An aspartate on a helix of our target, L-2-amino-thiazoline-4-carboxylic acid hydrolase from Methanobacteriales, offers a negative charge to the long CDR3 loop of a nanobody. Every structure and binding outcome here is a computed prediction, and none has been measured.

The target sequence: MKGYSQKDKIKLLTEFHSFNKGIEKVMAEKFGEKFARNAARNIKKEFKSLLQDMPYIGGDENPLTVTLTSTTRDLAVYLVLKRMGKDVAEIGKICYEYADKSLKDNSDKIMPMDNPQAINYLKYLAGESKKRKYPEDYVYDFIEGEDFDFGLDFTECAICKFFHQNGADEFVPYMCATDIPESKYGNLGLHRTGTLAEGYSKCDFRYKKGRKTKIASTVIKN

The starting nanobody: QVQLVESGGGSVQPGESLRLSCQASGRHFRAFMFAWYRQAPGKQRELVARIFGNAPLEYGDSAWGRFTISRDNTRNTVYLQMTSLNVEDTAVYYCNGLERENRGIFIYEEYWGRGTQVTVSS

That aspartate is target Asp74, paired at the start with binder Arg103. Numbering runs sequentially along each chain, and residues belong to the binder unless assigned to the target. Each variant is made from, and compared with, the best design so far, our baseline.

## A proline and a hydroxyl

Does Ala55Pro/Phe106Tyr make the association less stable? Yes, it is predicted to be far less stable. Ala55 in CDR2 rests on target Tyr124, while Phe106 in CDR3 sits among target Met113, Leu122, Phe150, Leu188 and Tyr207. A hydroxyl may be costly in that greasy pocket, or proline may strain CDR2, but the variant cannot be placed reliably enough to tell.

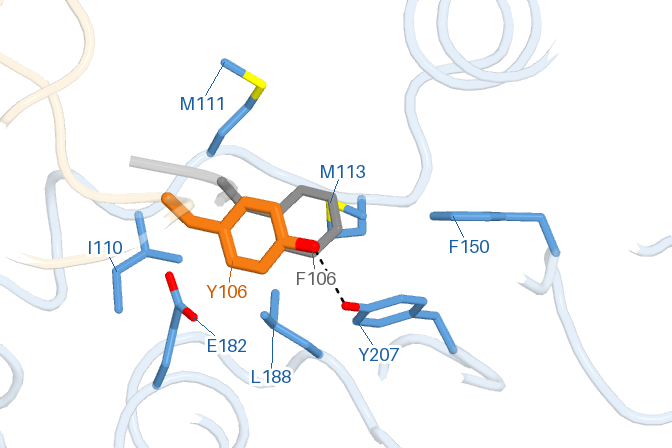
Phe106Tyr near target Met113, Phe150 and Leu188, with the old side chain gray, the new orange and target residues blue. Each close-up shows one of several predicted models, with close polar atoms joined by dashes; the discussion ignores those that don't recur across predictions.

## New rings and a valine

Does Glu58His/Gly104Val/Tyr108Trp weaken the interaction? Yes, greatly, in the prediction. In the baseline, Glu58 grazes target Gln117, Gly104 grazes target Leu103 and Glu182, and Tyr108 lies against target Met111. No dependable arrangement emerges afterward. Extra bulk may crowd CDR3, though any of the three mutations could be responsible.

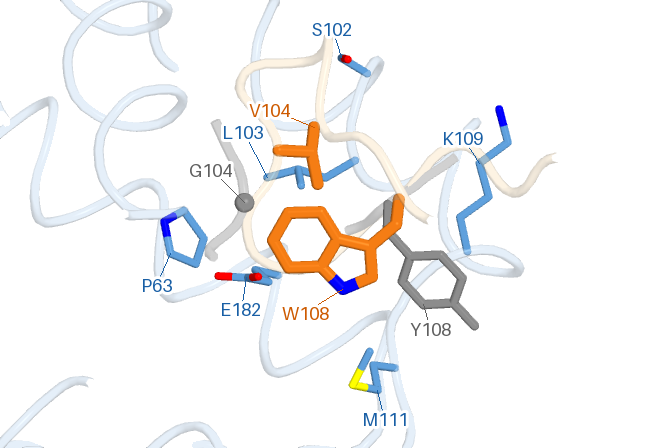
Tyr108Trp and Gly104Val, overlaid on the baseline pose, near target Leu103, Met111 and Glu182.

## Exchanging positive side chains

Is Asn102Gly/Arg103Lys likely to gain or lose affinity? It is expected to gain, and becomes the baseline. Lys103 keeps the salt bridge to target Asp74 and lies along target Ser70, Thr71, Met175 and Thr178. Position 102 trades a hydrogen bond with target Ser102 for a backbone bond to target Ser70. Flexible glycine and slimmer lysine may together seat the loop better.

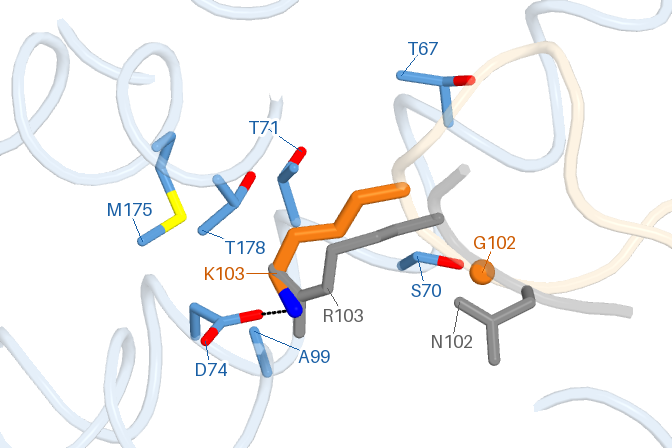
Arg103Lys and Asn102Gly near target Ser70, Asp74 and Thr178.

## An acid at 108

Does Tyr108Glu weaken binding? Yes, predicted binding falls sharply. Tyr108 covers target Met111 and shares a backbone hydrogen bond with target Lys109, whereas the glutamate variant finds no convincing placement. This lone mutation suggests that the methionine needs a nonpolar neighbor.

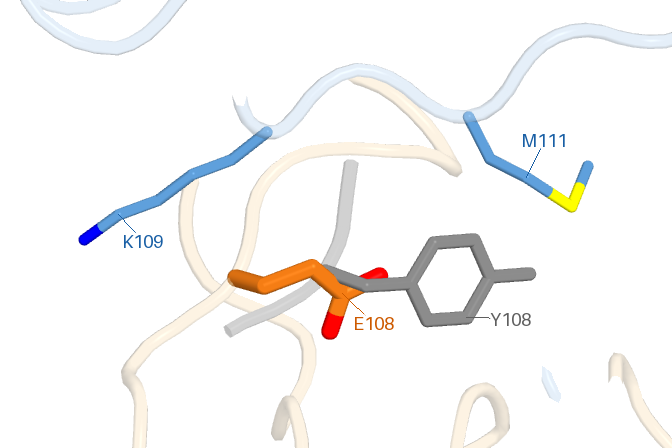
Tyr108Glu beside target Lys109 and Met111.

## The base of CDR3

Is Leu98Arg tolerated without loss of affinity? Yes, computed affinity even improves, so Arg98 is carried forward. Both side chains merely brush target Met111, which does not explain the gain. Elsewhere, Pro56 in CDR2 now meets target Gln117, Asn120 and Tyr121, so the effect may be indirect.

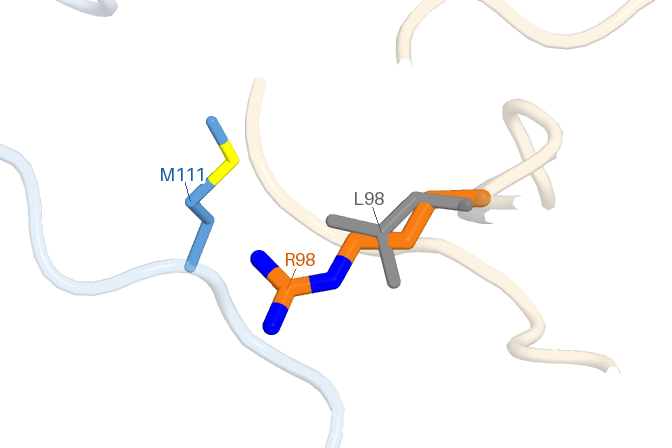
Leu98Arg beside target Met111.

## Removing polar groups

Does Glu101Ile/Tyr108Phe destabilize the association? No, the modelled association becomes more stable, and both mutations stay. Phe108 keeps the backbone bond to target Lys109 and the contact with target Met111, and adds target Tyr121, plausible company for a nonpolar ring. Position 101 only skims the target before and after, but the two contributions cannot be separated.

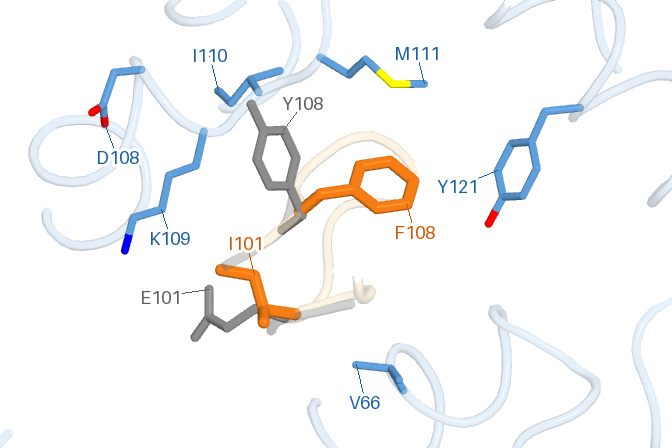
Tyr108Phe and Glu101Ile near target Val66, Lys109, Met111 and Tyr121.

## Replacing two bases

Does Arg27Trp/Lys103Glu weaken the interaction? Yes, the computed interaction is much weaker. In CDR1, Arg27 touches target Lys7, while tryptophan finds no lasting partner. Glu103 loses the salt bridge to target Asp74 and the backbone bond to target Thr67. Repulsion between the acids probably contributes.

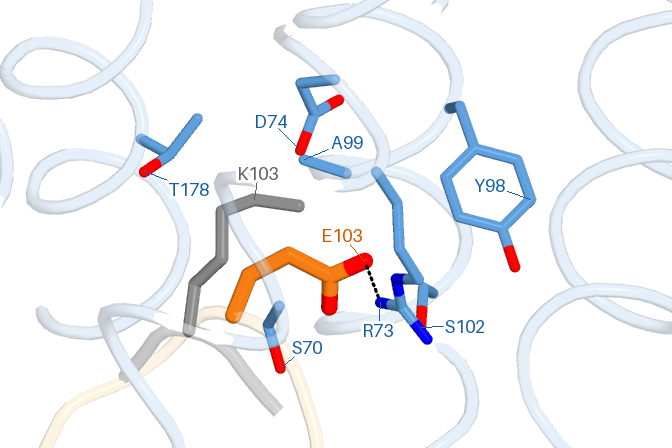
Lys103Glu near target Ser70, Arg73 and Asp74.

## Moving a negative charge

Should His28Glu/Glu58Gln gain or lose affinity? It is predicted to lose a great deal. His28 lies against target Asp8, Lys11 and Asp60, hydrogen-bonding to the last. Glutamate gives up that seat, perhaps repelled by the aspartates. Meanwhile, position 58 keeps target Gln117 but loses target Pro116.

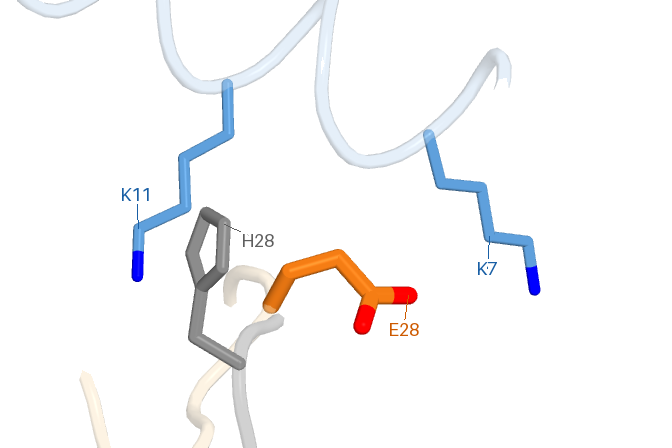
His28Glu near target Lys7 and Lys11, with the old binder overlaid on the new pose.

## Changes across CDR2 and CDR3

Does Arg50Ser/Glu99Phe/Phe106Leu weaken binding? No, it strengthens predicted binding, giving a new baseline. Ser50 still touches target Gln117, and Phe99 forfeits a salt bridge to target Lys11. Leu106 touches less of the pocket but keeps its backbone bonds to target Met111 and Glu182. These contacts hardly explain the gain, although Glu58 adds a hydrogen bond to target Asn120.

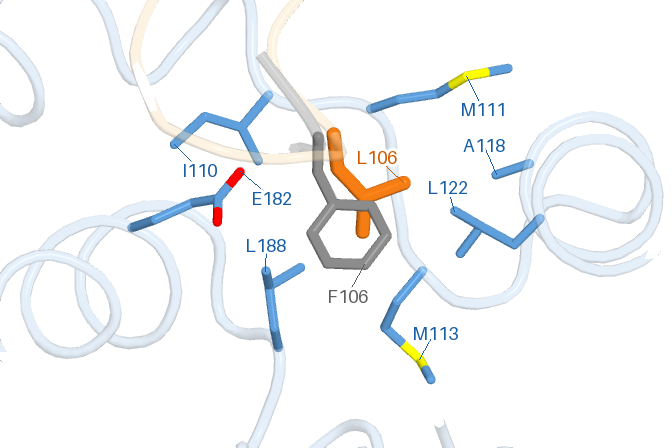
Phe106Leu among target Met111, Glu182 and Leu188.

## Arginine at 50

Is the reversal Ser50Arg tolerated? No, much of the computed affinity is lost. Either residue contacts target Gln117, but with arginine, His28 stops resting on target Lys11 and Asp60, and Met33 leaves target Met111. This isolates a preference for serine in this baseline, perhaps because a long, charged side chain disturbs how the nanobody sits.

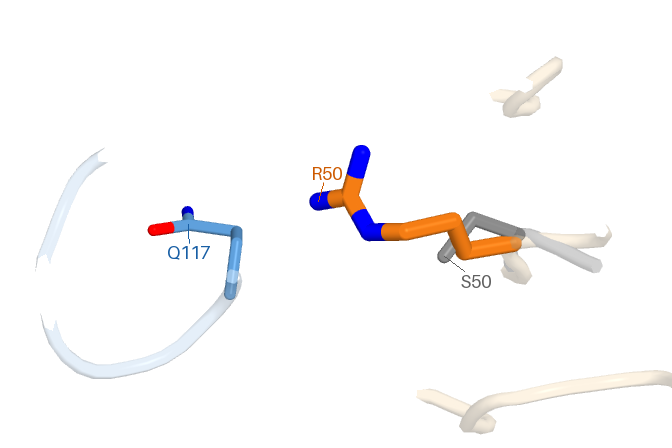
Ser50Arg beside target Gln117.

## Two original residues

Does Ser50Arg/Leu106Phe make the association less stable? Yes, far less stable, as modelled. Phe106 regains target Met113, Phe150 and Tyr207, but the nanobody shifts, position 50 loses target Gln117, and His28 loses target Asp60. A fuller pocket apparently cannot offset Arg50.

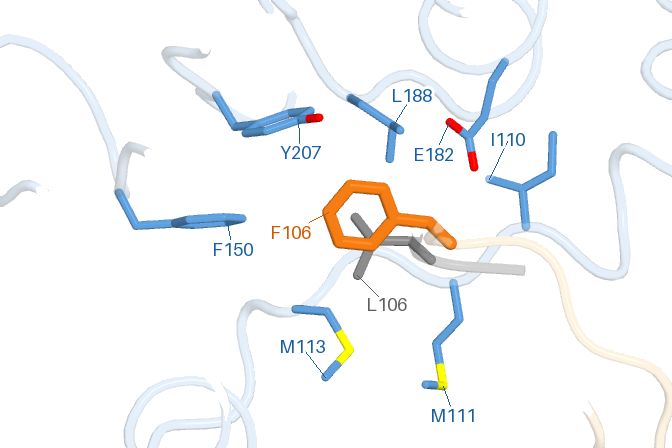
Leu106Phe among target Met113, Phe150 and Tyr207.

## Larger residues in CDR2

Does Ser50Arg/Ala55Thr loosen the interaction? Yes, the predicted loss is large. Both positions keep their partners, target Gln117 and Tyr124, yet His28 and Arg30 lose their bonds to target Asp60 and Glu61. Since Arg50 alone is costly, we learn little about threonine.

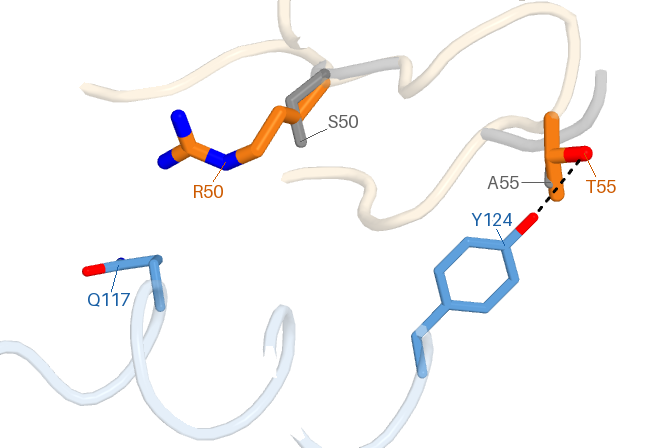
Ala55Thr and Ser50Arg near target Tyr124 and Gln117, with the old binder overlaid on the new pose.

## Redistributing bulk in CDR3

Is Gly104Asn/Ile105Ala likely to raise or lower affinity? It is expected to lower it, though less severely than the preceding variant. Asn104 presses on target Leu103 and Glu182, where glycine makes little contact. Ala105 keeps the backbone bond to target Glu182 but lacks isoleucine's reach to target Leu122. Lost flexibility or lost hydrophobic contact could be responsible.

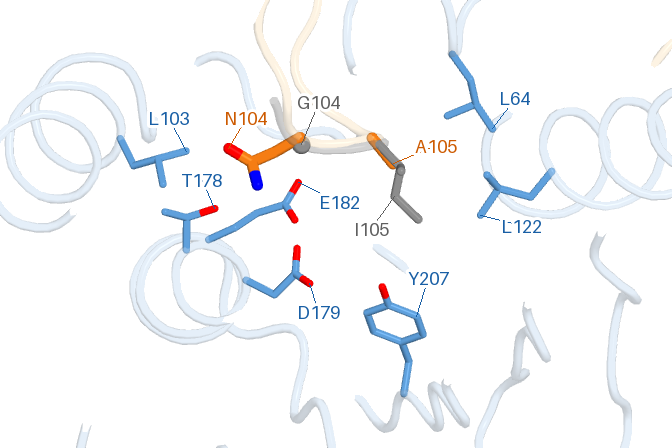
Gly104Asn and Ile105Ala near target Leu103, Leu122 and Glu182.

## Positions 28 and 50

Does His28Ser/Ser50Arg weaken binding? Yes, modelled binding drops steeply. Ser28 retains target Lys11 but lacks histidine's hydrogen bond to target Asp60, and position 50 lets go of target Gln117. With Arg50 present, the cost of Ser28 itself remains uncertain.

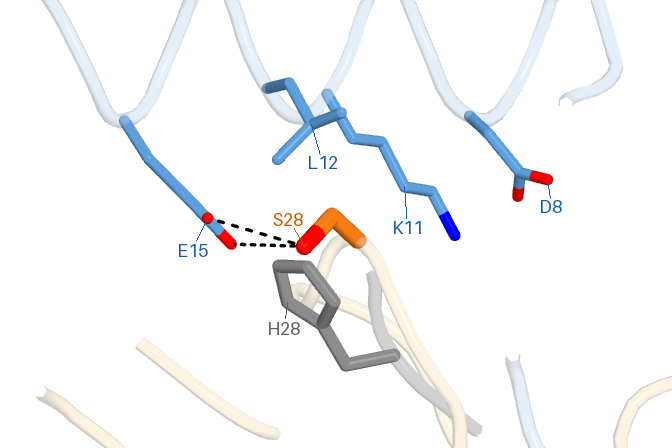
His28Ser near target Asp8 and Lys11, with the old binder overlaid on the new pose.

## Two branched side chains

Is Ala55Leu/Lys103Thr tolerated without loss of affinity? No, predicted affinity falls far, and the variant has no trustworthy pose. Threonine is short and neutral, so it cannot reproduce lysine's salt bridge to target Asp74. Leucine might also crowd target Tyr124, where alanine fits.

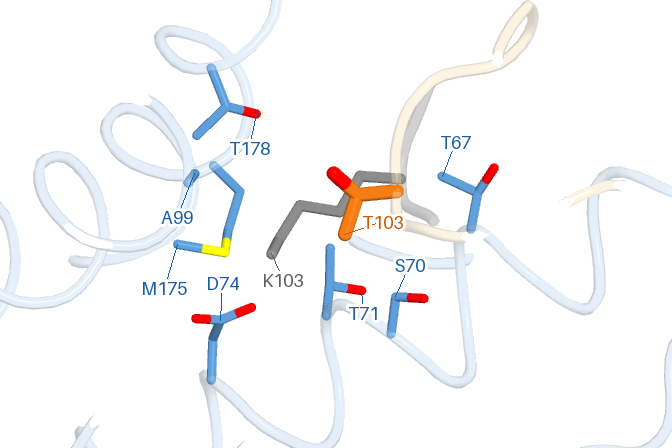
Lys103Thr near target Thr71, Asp74 and Thr178.

## Replacing two arginines

Does Arg30Trp/Arg98Asp destabilize the complex? Yes, computed stability is much lower. Trp30 exchanges a salt bridge with target Glu61 for contacts including target Lys11, Leu12 and Val66. Asp98 scarcely reaches target Met111, which Arg98 lies against in this baseline. Either mutation may hurt, and the new tryptophan contacts do not compensate.

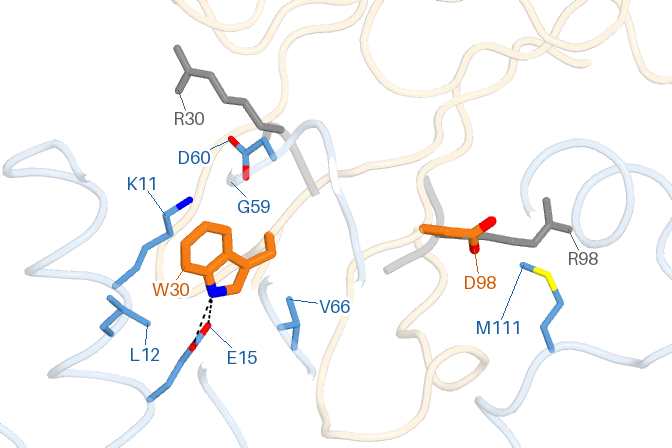
Arg30Trp and Arg98Asp near target Lys11, Val66 and Met111, with the old binder overlaid on the new pose.

## Adding hydrophobic surface

Does Gly53Tyr/Arg98Ile weaken the interaction? Yes, it is predicted to be far weaker. Ile98 preserves contact with target Met111. Tyr53 reaches target Glu61, which glycine does not, while Arg30 loses its salt bridge there and His28 leaves target Asp60. Tyrosine may displace CDR1, but neither mutation is tested alone.

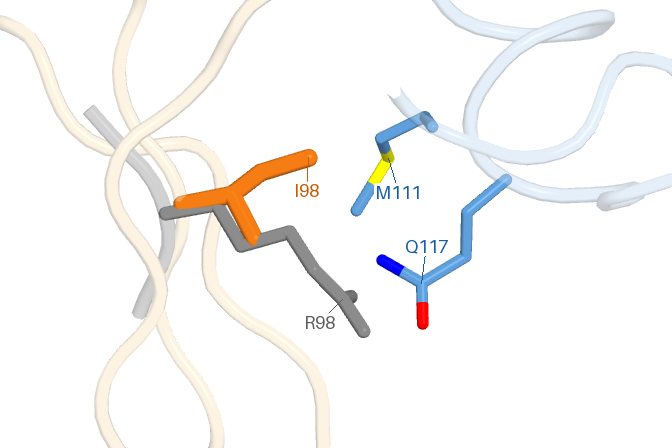
Arg98Ile near target Met111 and Gln117.

## What does this target want?

The best design is the baseline reached with Arg50Ser/Glu99Phe/Phe106Leu, which also carries Leu98Arg, Glu101Ile, Asn102Gly, Arg103Lys and Tyr108Phe. It is predicted to bind far better than the start, with a confidently modelled interface.

Its sequence: QVQLVESGGGSVQPGESLRLSCQASGRHFRAFMFAWYRQAPGKQRELVASIFGNAPLEYGDSAWGRFTISRDNTRNTVYLQMTSLNVEDTAVYYCNGRFRIGKGILIFEEYWGRGTQVTVSS

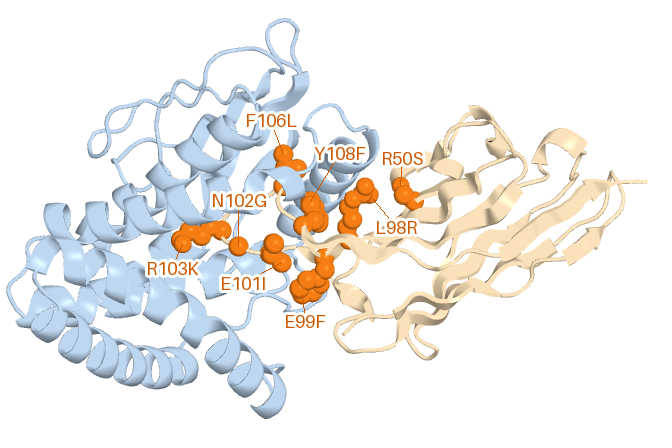
The final complex, with the target pale blue, the binder pale orange and side chains that differ from the start as orange spheres.

The predictions favor a CDR3 that presents a positive Lys103 to target Asp74 and bonds through its backbone to target Thr67, Ser70, Lys109, Met111 and Glu182. The preferred loop has glycines at 102 and 104, aliphatic residues at 105 and 106, and phenylalanine at 108 against target Met111 and Tyr121. In CDR1, His28 and Arg30 complement target Asp60 and Glu61, while Phe52 and Ala55 in CDR2 cover target Tyr124.

Single mutations give the clearest preferences: serine over arginine at 50, arginine over leucine at 98, and an aromatic ring over an acid at 108. More tentatively, because the mutations come in groups, the predictions argue against removing the positive charge at 103, replacing His28 or Arg30, enlarging residues 53, 55 or 104, trimming Ile105, or putting a hydroxyl into the pocket around 106.